The target was a PqqD family protein from Pseudomonadota. Its binding site combined a set of strands rich in hydrophobic side chains with neighbouring helices that carried both nonpolar and charged residues.

Target sequence: MSFDRIRRAFADGRLTANPLDDGSGVVLDTAGERLLTMNATGMALVQAIEAGTTDEAALTEVLTSRFEVDQERALADLRQFVERLVEALN

Starting antibody Fv: VH: EVQLQQSGPELVKPGASVKISCKASGYTFTSYRMNWVKQSHGKSLEWIGDIDTGTGKTSYNQKFKARATLTVDKSSSTAYMELRSLTSEDSAVYYCVKDVYMPKFGFQEYVWGTGTTVTVSS VL: DIVMTQSPASLAVSLGQRATISCRASKSLSDRDRNYLHWYQQKPGQPPKLLIYLVSKLISGVPVRFSGSGSGTDFTLNIHPVEEEDVATYYCQHLDPARLTFGSGTKLEIK

A model of the two together, with the target as the first chain:
């Protein structure tokens, strides 16, 4: 679903991840010439998707390993993040 | 695609009011905050205020709070900015700016409207 | 709150010469805060467009005659050589997620 769309956008060069020393950074939308800012958690998610992680459970673990949140909340946050990122690609 | 289409140019007299529209398309209007920004010719950009398009809750720059009113019409996906008691200092281009913010991820994006030129002349 | 002050307010430069635009932060930007230092170009009648992001990275399609640098409180946009199409107002921005703010602006003109 939406994870594959994001992964393909990175693979096609539509999106480029630009991490900085503290793990935060930006994702550049090359077609829209827009910046999508990210903190370290957001960068970790998009870099995992870029690397081929499209399993919802694995991506949810990225959130639970960085925040003190339960799995249900982390899943909801992940889905919201992905939805907003896909909307930015439209 | 996301688009913010603003109303056309306004020529108005001092003391009058103007109401500028910003019609949004390509996204869920009520999910995003809308900002308004003023740019006088050759000068810096000034934030006027913002509105939560879902709740109608507003925040204003103190400079504009007495004279500006931000509203939305959810049924037409349109944001409005009204500015009252106009003077020549209000001659400027006015922009609506869509604001996407998800603090847990630090996610931030701005999308700019087409701009509306307001000219105040006697 | 971090205030971004630009200098000069306006600048007239001969074609082919160097334009140097400065942006000063009211507080020293940490590496984290530095992540959000950007430059915008605005031509008359158009909204601002992103030119340089993260201090020094050029948006795709921006000519290499544009460059950005800086750290701490002091950041610089350079244009060399200046061409006719560069007539615009340039803004630095420190993007605060809670606020939409820009520097004071620098108008570039051709002598």
């Amino acid at each position: 679903m939406s994870f594959d769309r994001i992964r393909r956008a990175f693979a096609d060069g539509r999106l480029t991840a630009n991490p900085l020393d503290d793990g935060s950074g930006v994702v550049l939308d090359t077609a829209g010439e827009r910046l999508l800012t990210m903190n370290a958690t957001g960068m970790a998610l998009v870099q995992a998707i870029e690397a081929g992680t499209t399993d919802e459970a694995a991506l949810t673990e990225v959130l639970t390993s960085r925040f003190e949140v339960d799995q249900e909340r982390a899943l909801a946050d992940l889905r919201q993040f992905v939805e907003r990122l896909v909307e930015a690609l439209n | 695609e996301v688009q913010l289409q603003q109303s056309g140019p306004e020529l108005v007299k001092p003391g009058a009011s103007v109401k500028i529209s910003c019609k949004a398309s390509g996204y869920t209007f009520t999910s995003y905050r809308m900002n308004w920004v003023k740019q006088s010719h050759g000068k810096s950009l000034e934030w006027i205020g913002d509105i939560d398009t879902g709740t109608g809750k507003t925040s204003y720059n103190q400079k504009f709070k007495a004279r500006a009113t931000l509203t939305v019409d959810k049924s037409s996906s349109t944001a409005y900015m009204e500015l009252r008691s106009l003077t020549s200092e209000d001659s400027a281009v006015y922009y609506c700016v869509k604001d996407v913010y998800m603090p847990k991820f630090g996610f931030q994006e701005y999308v700019w409207g087409t701009g509306t030129t307001v000219t105040v002349s006697s | 709150d971090i205030v971004m002050t630009q200098s000069p307010a306006s600048l007239a430069v001969s074609l082919g010469q160097r334009a140097t635009i400065s942006c000063r932060a009211s507080k020293s930007l940490s590496d984290r805060d530095r992540n959000y230092l950007h430059w915008y170009q605005q031509k008359p009648g158009q909204p601002p467009k992103l030119l340089i992001y993260l201090v020094s990275k050029l948006i795709s399609g921006v000519p290499v005659r544009f460059s950005g640098s800086g750290s701490g409180t002091d950041f610089t946009l350079n244009i060399h050589p200046v061409e006719e199409e560069d007539v615009a107002t340039y803004y630095c921005q420190h993007l605060d997620p809670a606020r939409l703010t820009f520097g004071s602006g620098t108008k570039l003109e051709i002598k």

All structures and outcomes described here came from computation, and no affinity was measured. Residues are numbered sequentially along each chain. In the starting model, CDR-H3 ran alongside target Thr37 to Asn39 and reached the helices, while the light chain covered the strands. Each candidate was compared with the parent, the best design up to that point.

Heavy-chain Q108Y in CDR-H3, combined with light-chain D31A in CDR-L1, was predicted to be harmful. Tyrosine kept the glutamine's backbone hydrogen bonds with target Thr37 and also rested against that residue, while light-chain position 31 had no stable contact before or after. These contacts did not explain the decline or show which mutation caused it, and both were dropped.

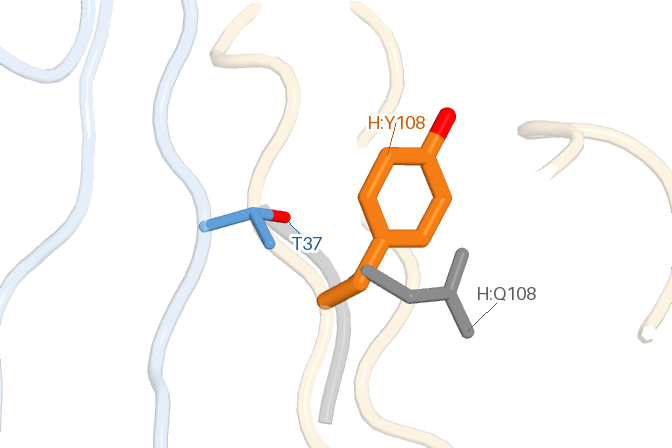
Heavy-chain Q108Y beside target Thr37, with the old side chain in gray, the new one in orange and the target in blue. These views use one predicted model apiece and draw its polar contacts as dashes; the discussion ignores those that don't recur across predictions.

Pairing heavy-chain S31D in CDR-H1 with M102Q in CDR-H3 was predicted to be very harmful. In the parent, Ser31 made a backbone hydrogen bond with target Arg84, and Met102 lay against target Gln80, Phe81 and Arg84. The candidate could not be placed reliably on the target. A polar amide may have suited that helical surface less than methionine did, but neither mutation was tested alone.

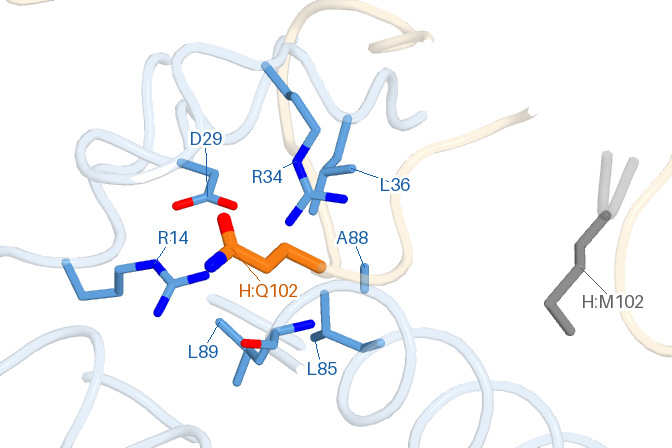
Heavy-chain M102Q laid onto the parent's pose, with target residues including Arg34, Leu36, Leu85 and Ala88.

The CDR-H3 mutation heavy-chain F105W was predicted to be harmful. Phenylalanine occupied a pocket formed by target Thr41, Gly42, Leu45, Leu63, Asp77 and Phe81, and its backbone bonded to that of target Asn39. Tryptophan preserved all of this and also reached target Leu78. The added contact brought no benefit, perhaps because the pocket was already well filled by the smaller ring.

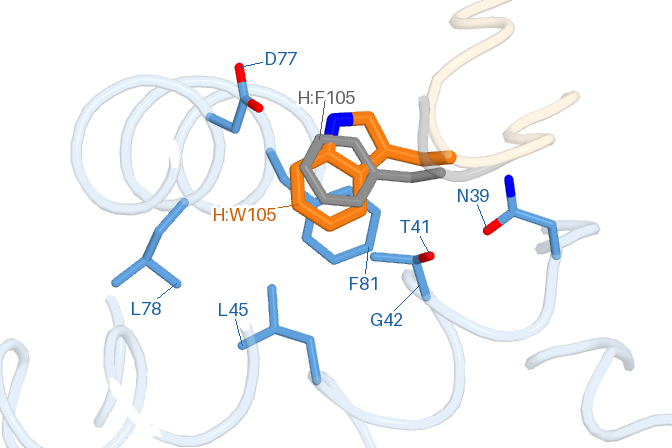
Heavy-chain F105W among target Asn39, Thr41, Gly42, Leu45, Asp77, Leu78 and Phe81.

For heavy-chain G106D, at the adjacent loop position, the predicted effect was harmful. Glycine had formed a backbone hydrogen bond with target Thr37, whereas the aspartate candidate had no dependable binding geometry. Having no side chain, glycine fits tight spaces and unusual backbone angles, either of which this stretch of CDR-H3 may have required.

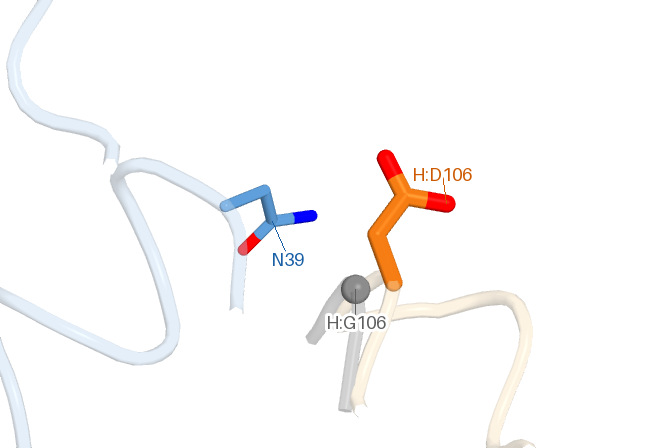
Heavy-chain G106D near target Asn39.

Light-chain Y36R, in CDR-L1, was predicted to be helpful. The tyrosine had leaned on target Thr37, while the arginine only grazed target Ser24 and Met38. Elsewhere, heavy-chain Glu109 gained close contact with its salt-bridge partner, target Arg34. The arginine's own contacts offered little explanation, so the benefit may have been indirect. This candidate became the parent.

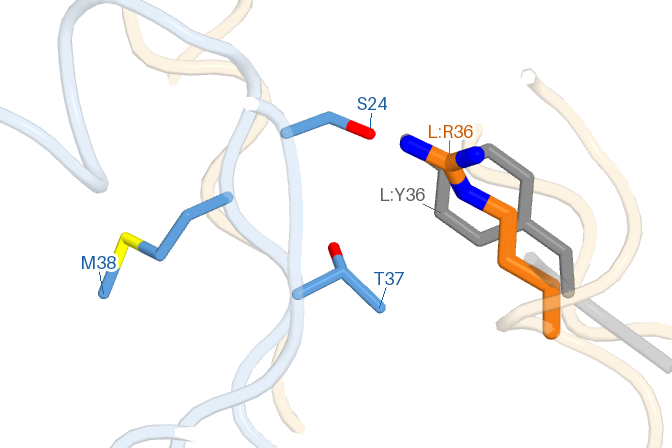
Light-chain Y36R with target Ser24, Thr37 and Met38.

A candidate carrying heavy-chain F107Y in CDR-H3 was predicted to be harmless, about level with the parent. Phenylalanine touched target Leu36, Met38, Phe81, Arg84 and Leu85. Tyrosine retained the leucines and the methionine, and heavy-chain Glu109 lost its packing against target Arg34. This largely hydrophobic patch apparently tolerated a hydroxyl on the ring, but with nothing gained, the mutation was not kept.

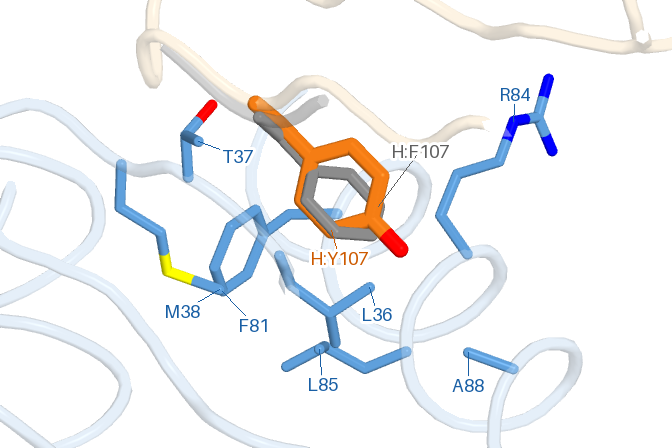
Heavy-chain F107Y with target residues including Leu36, Met38, Phe81, Arg84 and Leu85.

In CDR-L3, light-chain L95F was predicted to be harmful. Leucine contacted target Thr37, and phenylalanine extended to target Leu35 as well, but light-chain Ile59 lost its contact with target Leu28. The bulkier ring may have shifted the way the light chain sat on the strands.

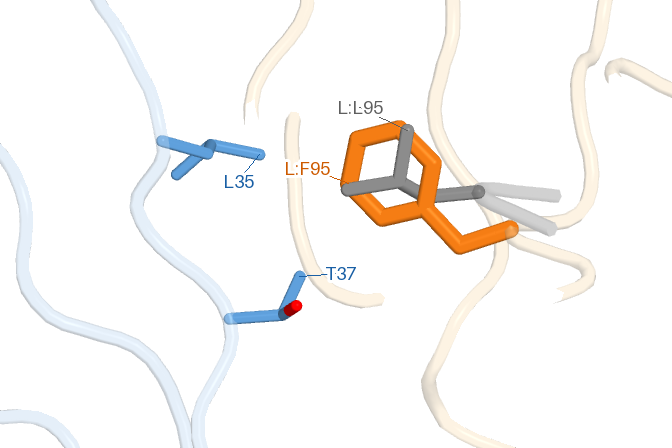
Light-chain L95F beside target Leu35 and Thr37.

Heavy-chain Y32L, in CDR-H1, had a harmful predicted effect. Tyrosine lay against target Arg84 and Glu87 and formed a hydrogen bond with the glutamate, whereas leucine made no lasting contact. Heavy-chain Val100 picked up target Arg84, and heavy-chain Phe107 lost target Leu85. A shorter side chain without a hydroxyl was probably a poor match for this charged face of the helix.

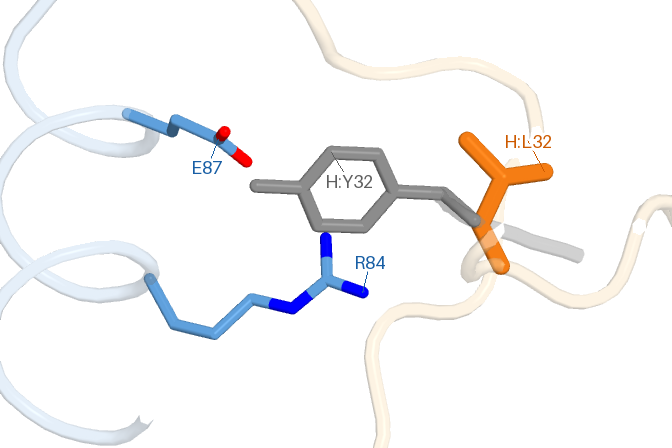
Heavy-chain Y32L with target Arg84 and Glu87.

Heavy-chain F105S was predicted to be severely harmful. It removed the CDR-H3 ring that sat among target Leu45, Leu63 and Phe81, and no convincing complex emerged. Small, polar serine would leave that pocket mostly empty. Together with the tryptophan result, this suggested a hydrophobic anchor for which phenylalanine was about the appropriate size.

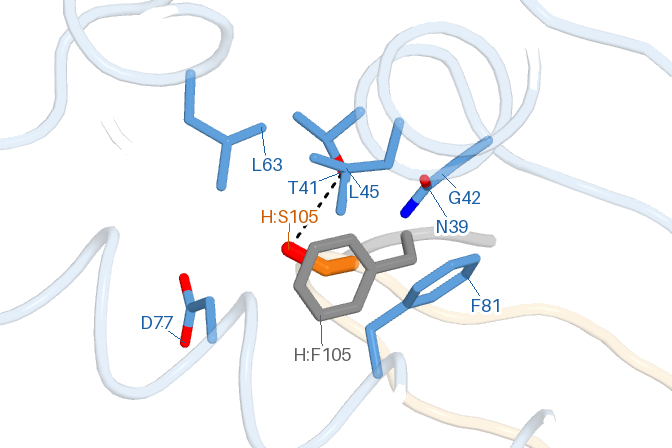
Heavy-chain F105S with target residues including Leu45, Leu63, Asp77 and Phe81.

Near the end of CDR-H3, heavy-chain V111I was predicted to be harmful. Valine only brushed target Arg34, and isoleucine, larger by one carbon, made fuller contact with it. No other contact changed, so the reason for the decline remained unclear.

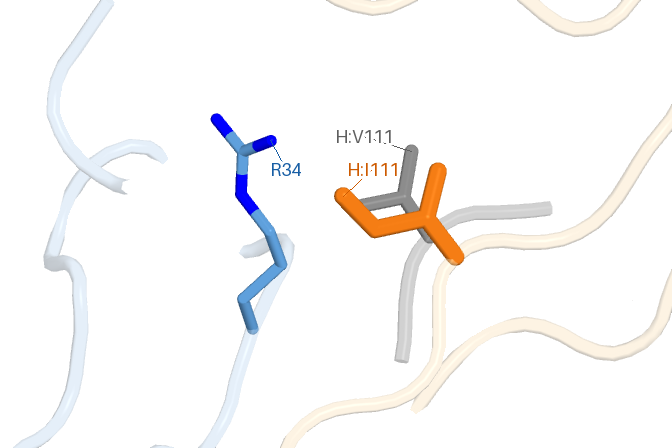
Heavy-chain V111I beside target Arg34.

The charge reversal heavy-chain E109R, in CDR-H3, was predicted to be harmful. Glutamate contacted target Leu36 and formed a salt bridge with target Arg34. Arginine still met target Leu36 and reached Ala88, but it placed a positive charge beside the target arginine. Light-chain Leu54 gained target Leu20, while heavy-chain Tyr32 lost packing against target Glu87. The exchange of attraction for repulsion was the likeliest cause.

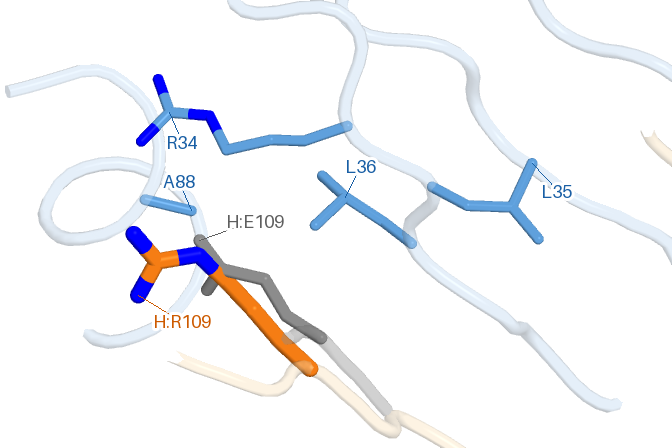
Heavy-chain E109R with target Arg34, Leu35, Leu36 and Ala88.

Light-chain Y53D, a framework mutation next to CDR-L2, was predicted to be very harmful. The tyrosine had covered target Asn18, Leu28 and Leu35, and with aspartate the antibody's position became uncertain. A short, charged side chain would give up that coverage and be costly to bury against leucines, which plausibly accounted for the large effect.

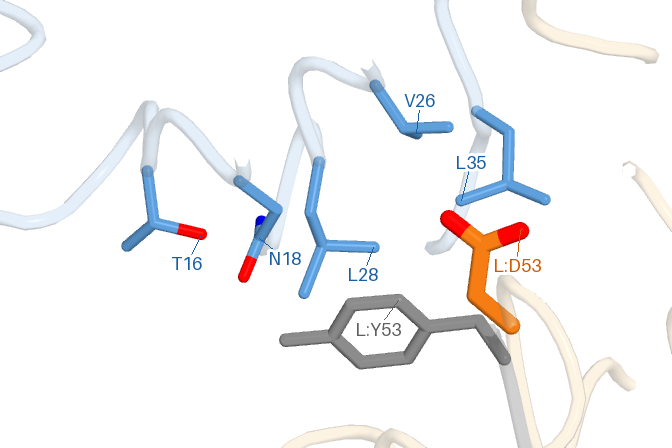
Light-chain Y53D laid onto the parent's pose, with target Thr16, Asn18, Val26, Leu28 and Leu35.

Introducing heavy-chain K104N into CDR-H3 was predicted to be harmful. Lysine lay against target Asp77 and formed a salt bridge with it, although it also approached the like-charged target Arg73. Asparagine retained only the backbone hydrogen bond with target Asn39. The interaction with the aspartate seemed to be worth more than relief from the nearby positive charge.

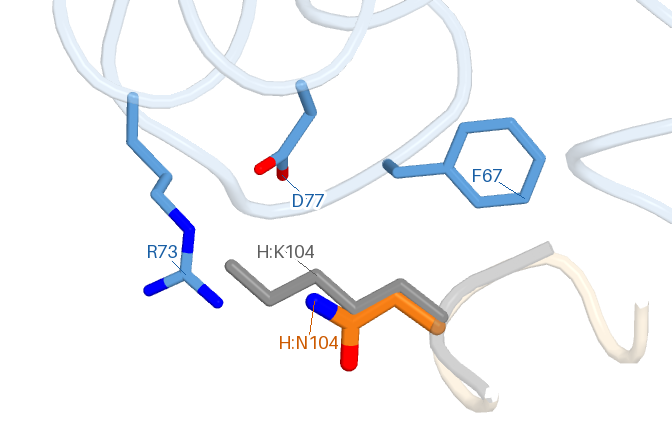
Heavy-chain K104N near target Phe67, Arg73 and Asp77.

The prediction for light-chain L54D, in CDR-L2, was strongly harmful. Leucine had made a hydrophobic contact with target Val26, and the candidate yielded no trustworthy arrangement of the complex. As at the preceding light-chain position, a carboxylate appeared ill suited to the nonpolar face of the target's strands.

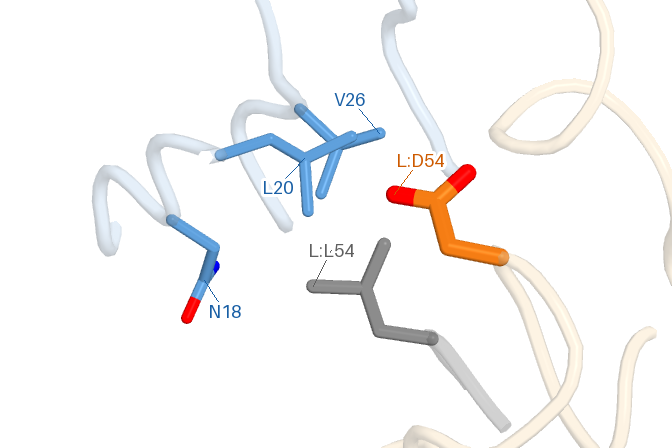
Light-chain L54D with target Asn18, Leu20 and Val26.

Heavy-chain S31N in CDR-H1 and D99S in CDR-H3 were together predicted to be helpful. Asn31 rested against target Arg84 in place of the serine's backbone hydrogen bond, while position 99 had no persistent target contact in either form. New backbone hydrogen bonds joined heavy-chain Thr28 to target Glu87 and heavy-chain Pro103 to target Asn39, although heavy-chain Phe107 lost target Leu85. Both loops may have settled more favorably, but the credit could not be assigned to either mutation. Both were carried into the new parent.

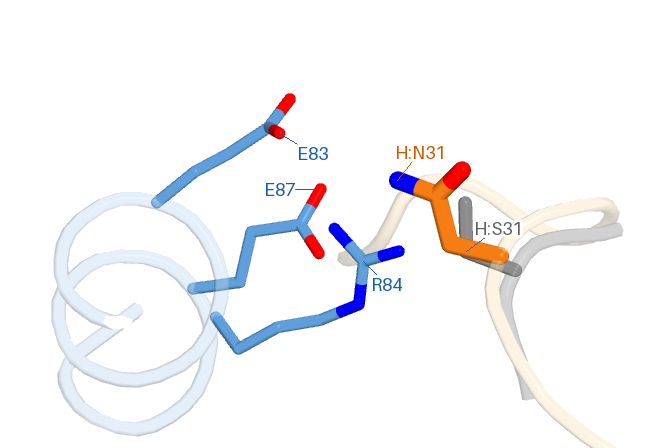
Heavy-chain S31N beside target Glu83, Arg84 and Glu87.

Heavy-chain E109D, which shortened an acidic CDR-H3 side chain, was predicted to be helpful. Aspartate kept the salt bridge with target Arg34 and the packing against target Arg34 and Leu36. Heavy-chain Val111 now pressed against that arginine, heavy-chain Lys98 no longer lay close to its like charge, and light-chain Leu50 gained target Glu33. The shorter acid may have allowed a snugger fit while preserving the charge pairing that E109R had broken. This candidate replaced the parent.

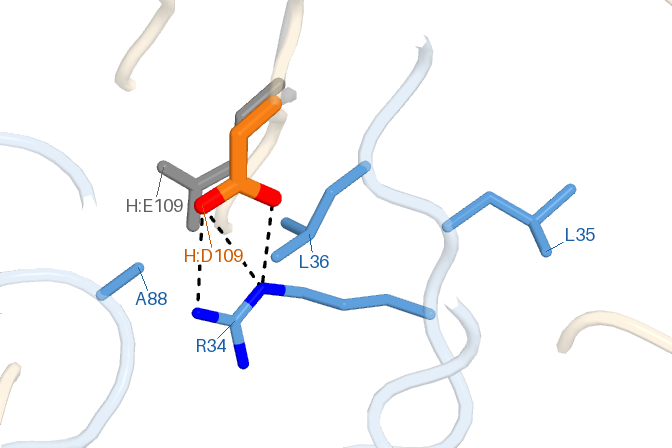
Heavy-chain E109D with target Arg34, Leu35, Leu36 and Ala88.

With heavy-chain F107V in CDR-H3, the predicted effect was very harmful. Valine still touched target Met38 and Phe81 but no longer reached target Leu36 or Arg84. Backbone hydrogen bonds from heavy-chain Gly26, Thr28 and Pro103 to target Asn90, Glu87 and Asn39, respectively, also disappeared. Since tyrosine had been tolerated, the position seemed to need a side chain large enough to span strand and helix.

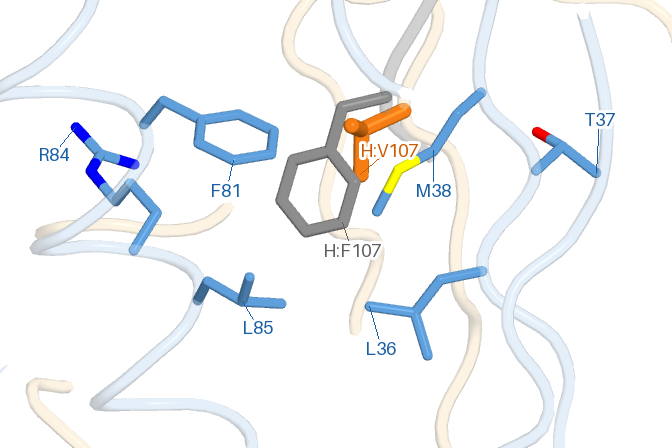
Heavy-chain F107V among target Leu36, Thr37, Met38, Phe81, Arg84 and Leu85.

The CDR-H3 combination of heavy-chain K104R and F107Y was predicted to be harmless, with essentially no change from the parent. Arginine preserved the salt bridge with target Asp77 and the backbone bond with target Asn39, stayed near target Arg73, and lost the lysine's contact with target Phe67. Tyrosine kept target Leu36, Met38 and Phe81 while trading Arg84 for Leu85. Conserving the charge and the ring probably maintained the interface, and the parent was retained.

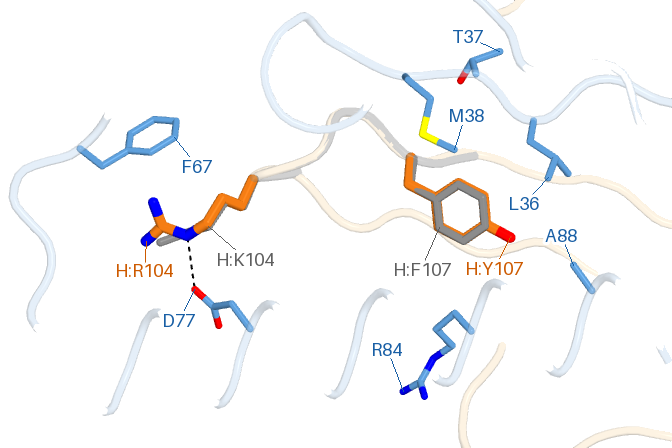
Heavy-chain K104R and F107Y with target residues including Leu36, Met38, Phe67, Asp77 and Arg84.

The best design overall carried light-chain Y36R and heavy-chain S31N, D99S and E109D. It was predicted to be far better than the starting antibody, and its interface was modelled with confidence.

Final sequence: VH: EVQLQQSGPELVKPGASVKISCKASGYTFTNYRMNWVKQSHGKSLEWIGDIDTGTGKTSYNQKFKARATLTVDKSSSTAYMELRSLTSEDSAVYYCVKSVYMPKFGFQDYVWGTGTTVTVSS VL: DIVMTQSPASLAVSLGQRATISCRASKSLSDRDRNRLHWYQQKPGQPPKLLIYLVSKLISGVPVRFSGSGSGTDFTLNIHPVEEEDVATYYCQHLDPARLTFGSGTKLEIK

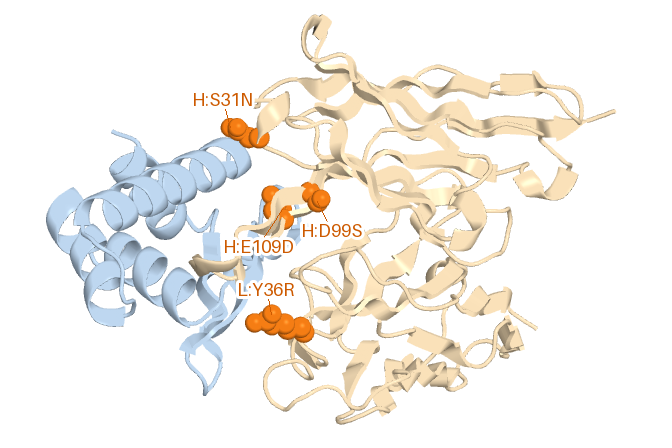
The whole final complex, with the target in pale blue, the antibody in pale orange and the side chains that differ from the start as orange spheres.

Against this target, the predictions favored a CDR-H3 whose backbone bonded to target Thr37 and Asn39 and whose aromatic side chains filled the surrounding hydrophobic surfaces. On the heavy chain, that meant phenylalanine at 105, glycine at 106, and phenylalanine or tyrosine at 107. Complementary charges flanked this core: a positive residue at heavy-chain 104 for target Asp77, and an acid at heavy-chain 109, preferably aspartate, for target Arg34. Heavy-chain Tyr32 suited the charged helix at target Arg84 and Glu87, while light-chain Tyr53 and Leu54 supplied nonpolar cover for the strands. Light-chain Arg36 and the heavy-chain pair Asn31 and Ser99 were also favored, for less certain reasons.

The predictions weighed most heavily against shrinking either CDR-H3 aromatic anchor, placing aspartate at light-chain 53 or 54, and combining heavy-chain S31D with M102Q. They also disfavored removing the charge at heavy-chain 104 or reversing it at 109. Extra bulk at heavy-chain 105 or 111 or light-chain 95 added local contact yet gave poorer candidates, so matching size and charge was a better guide than adding contacts.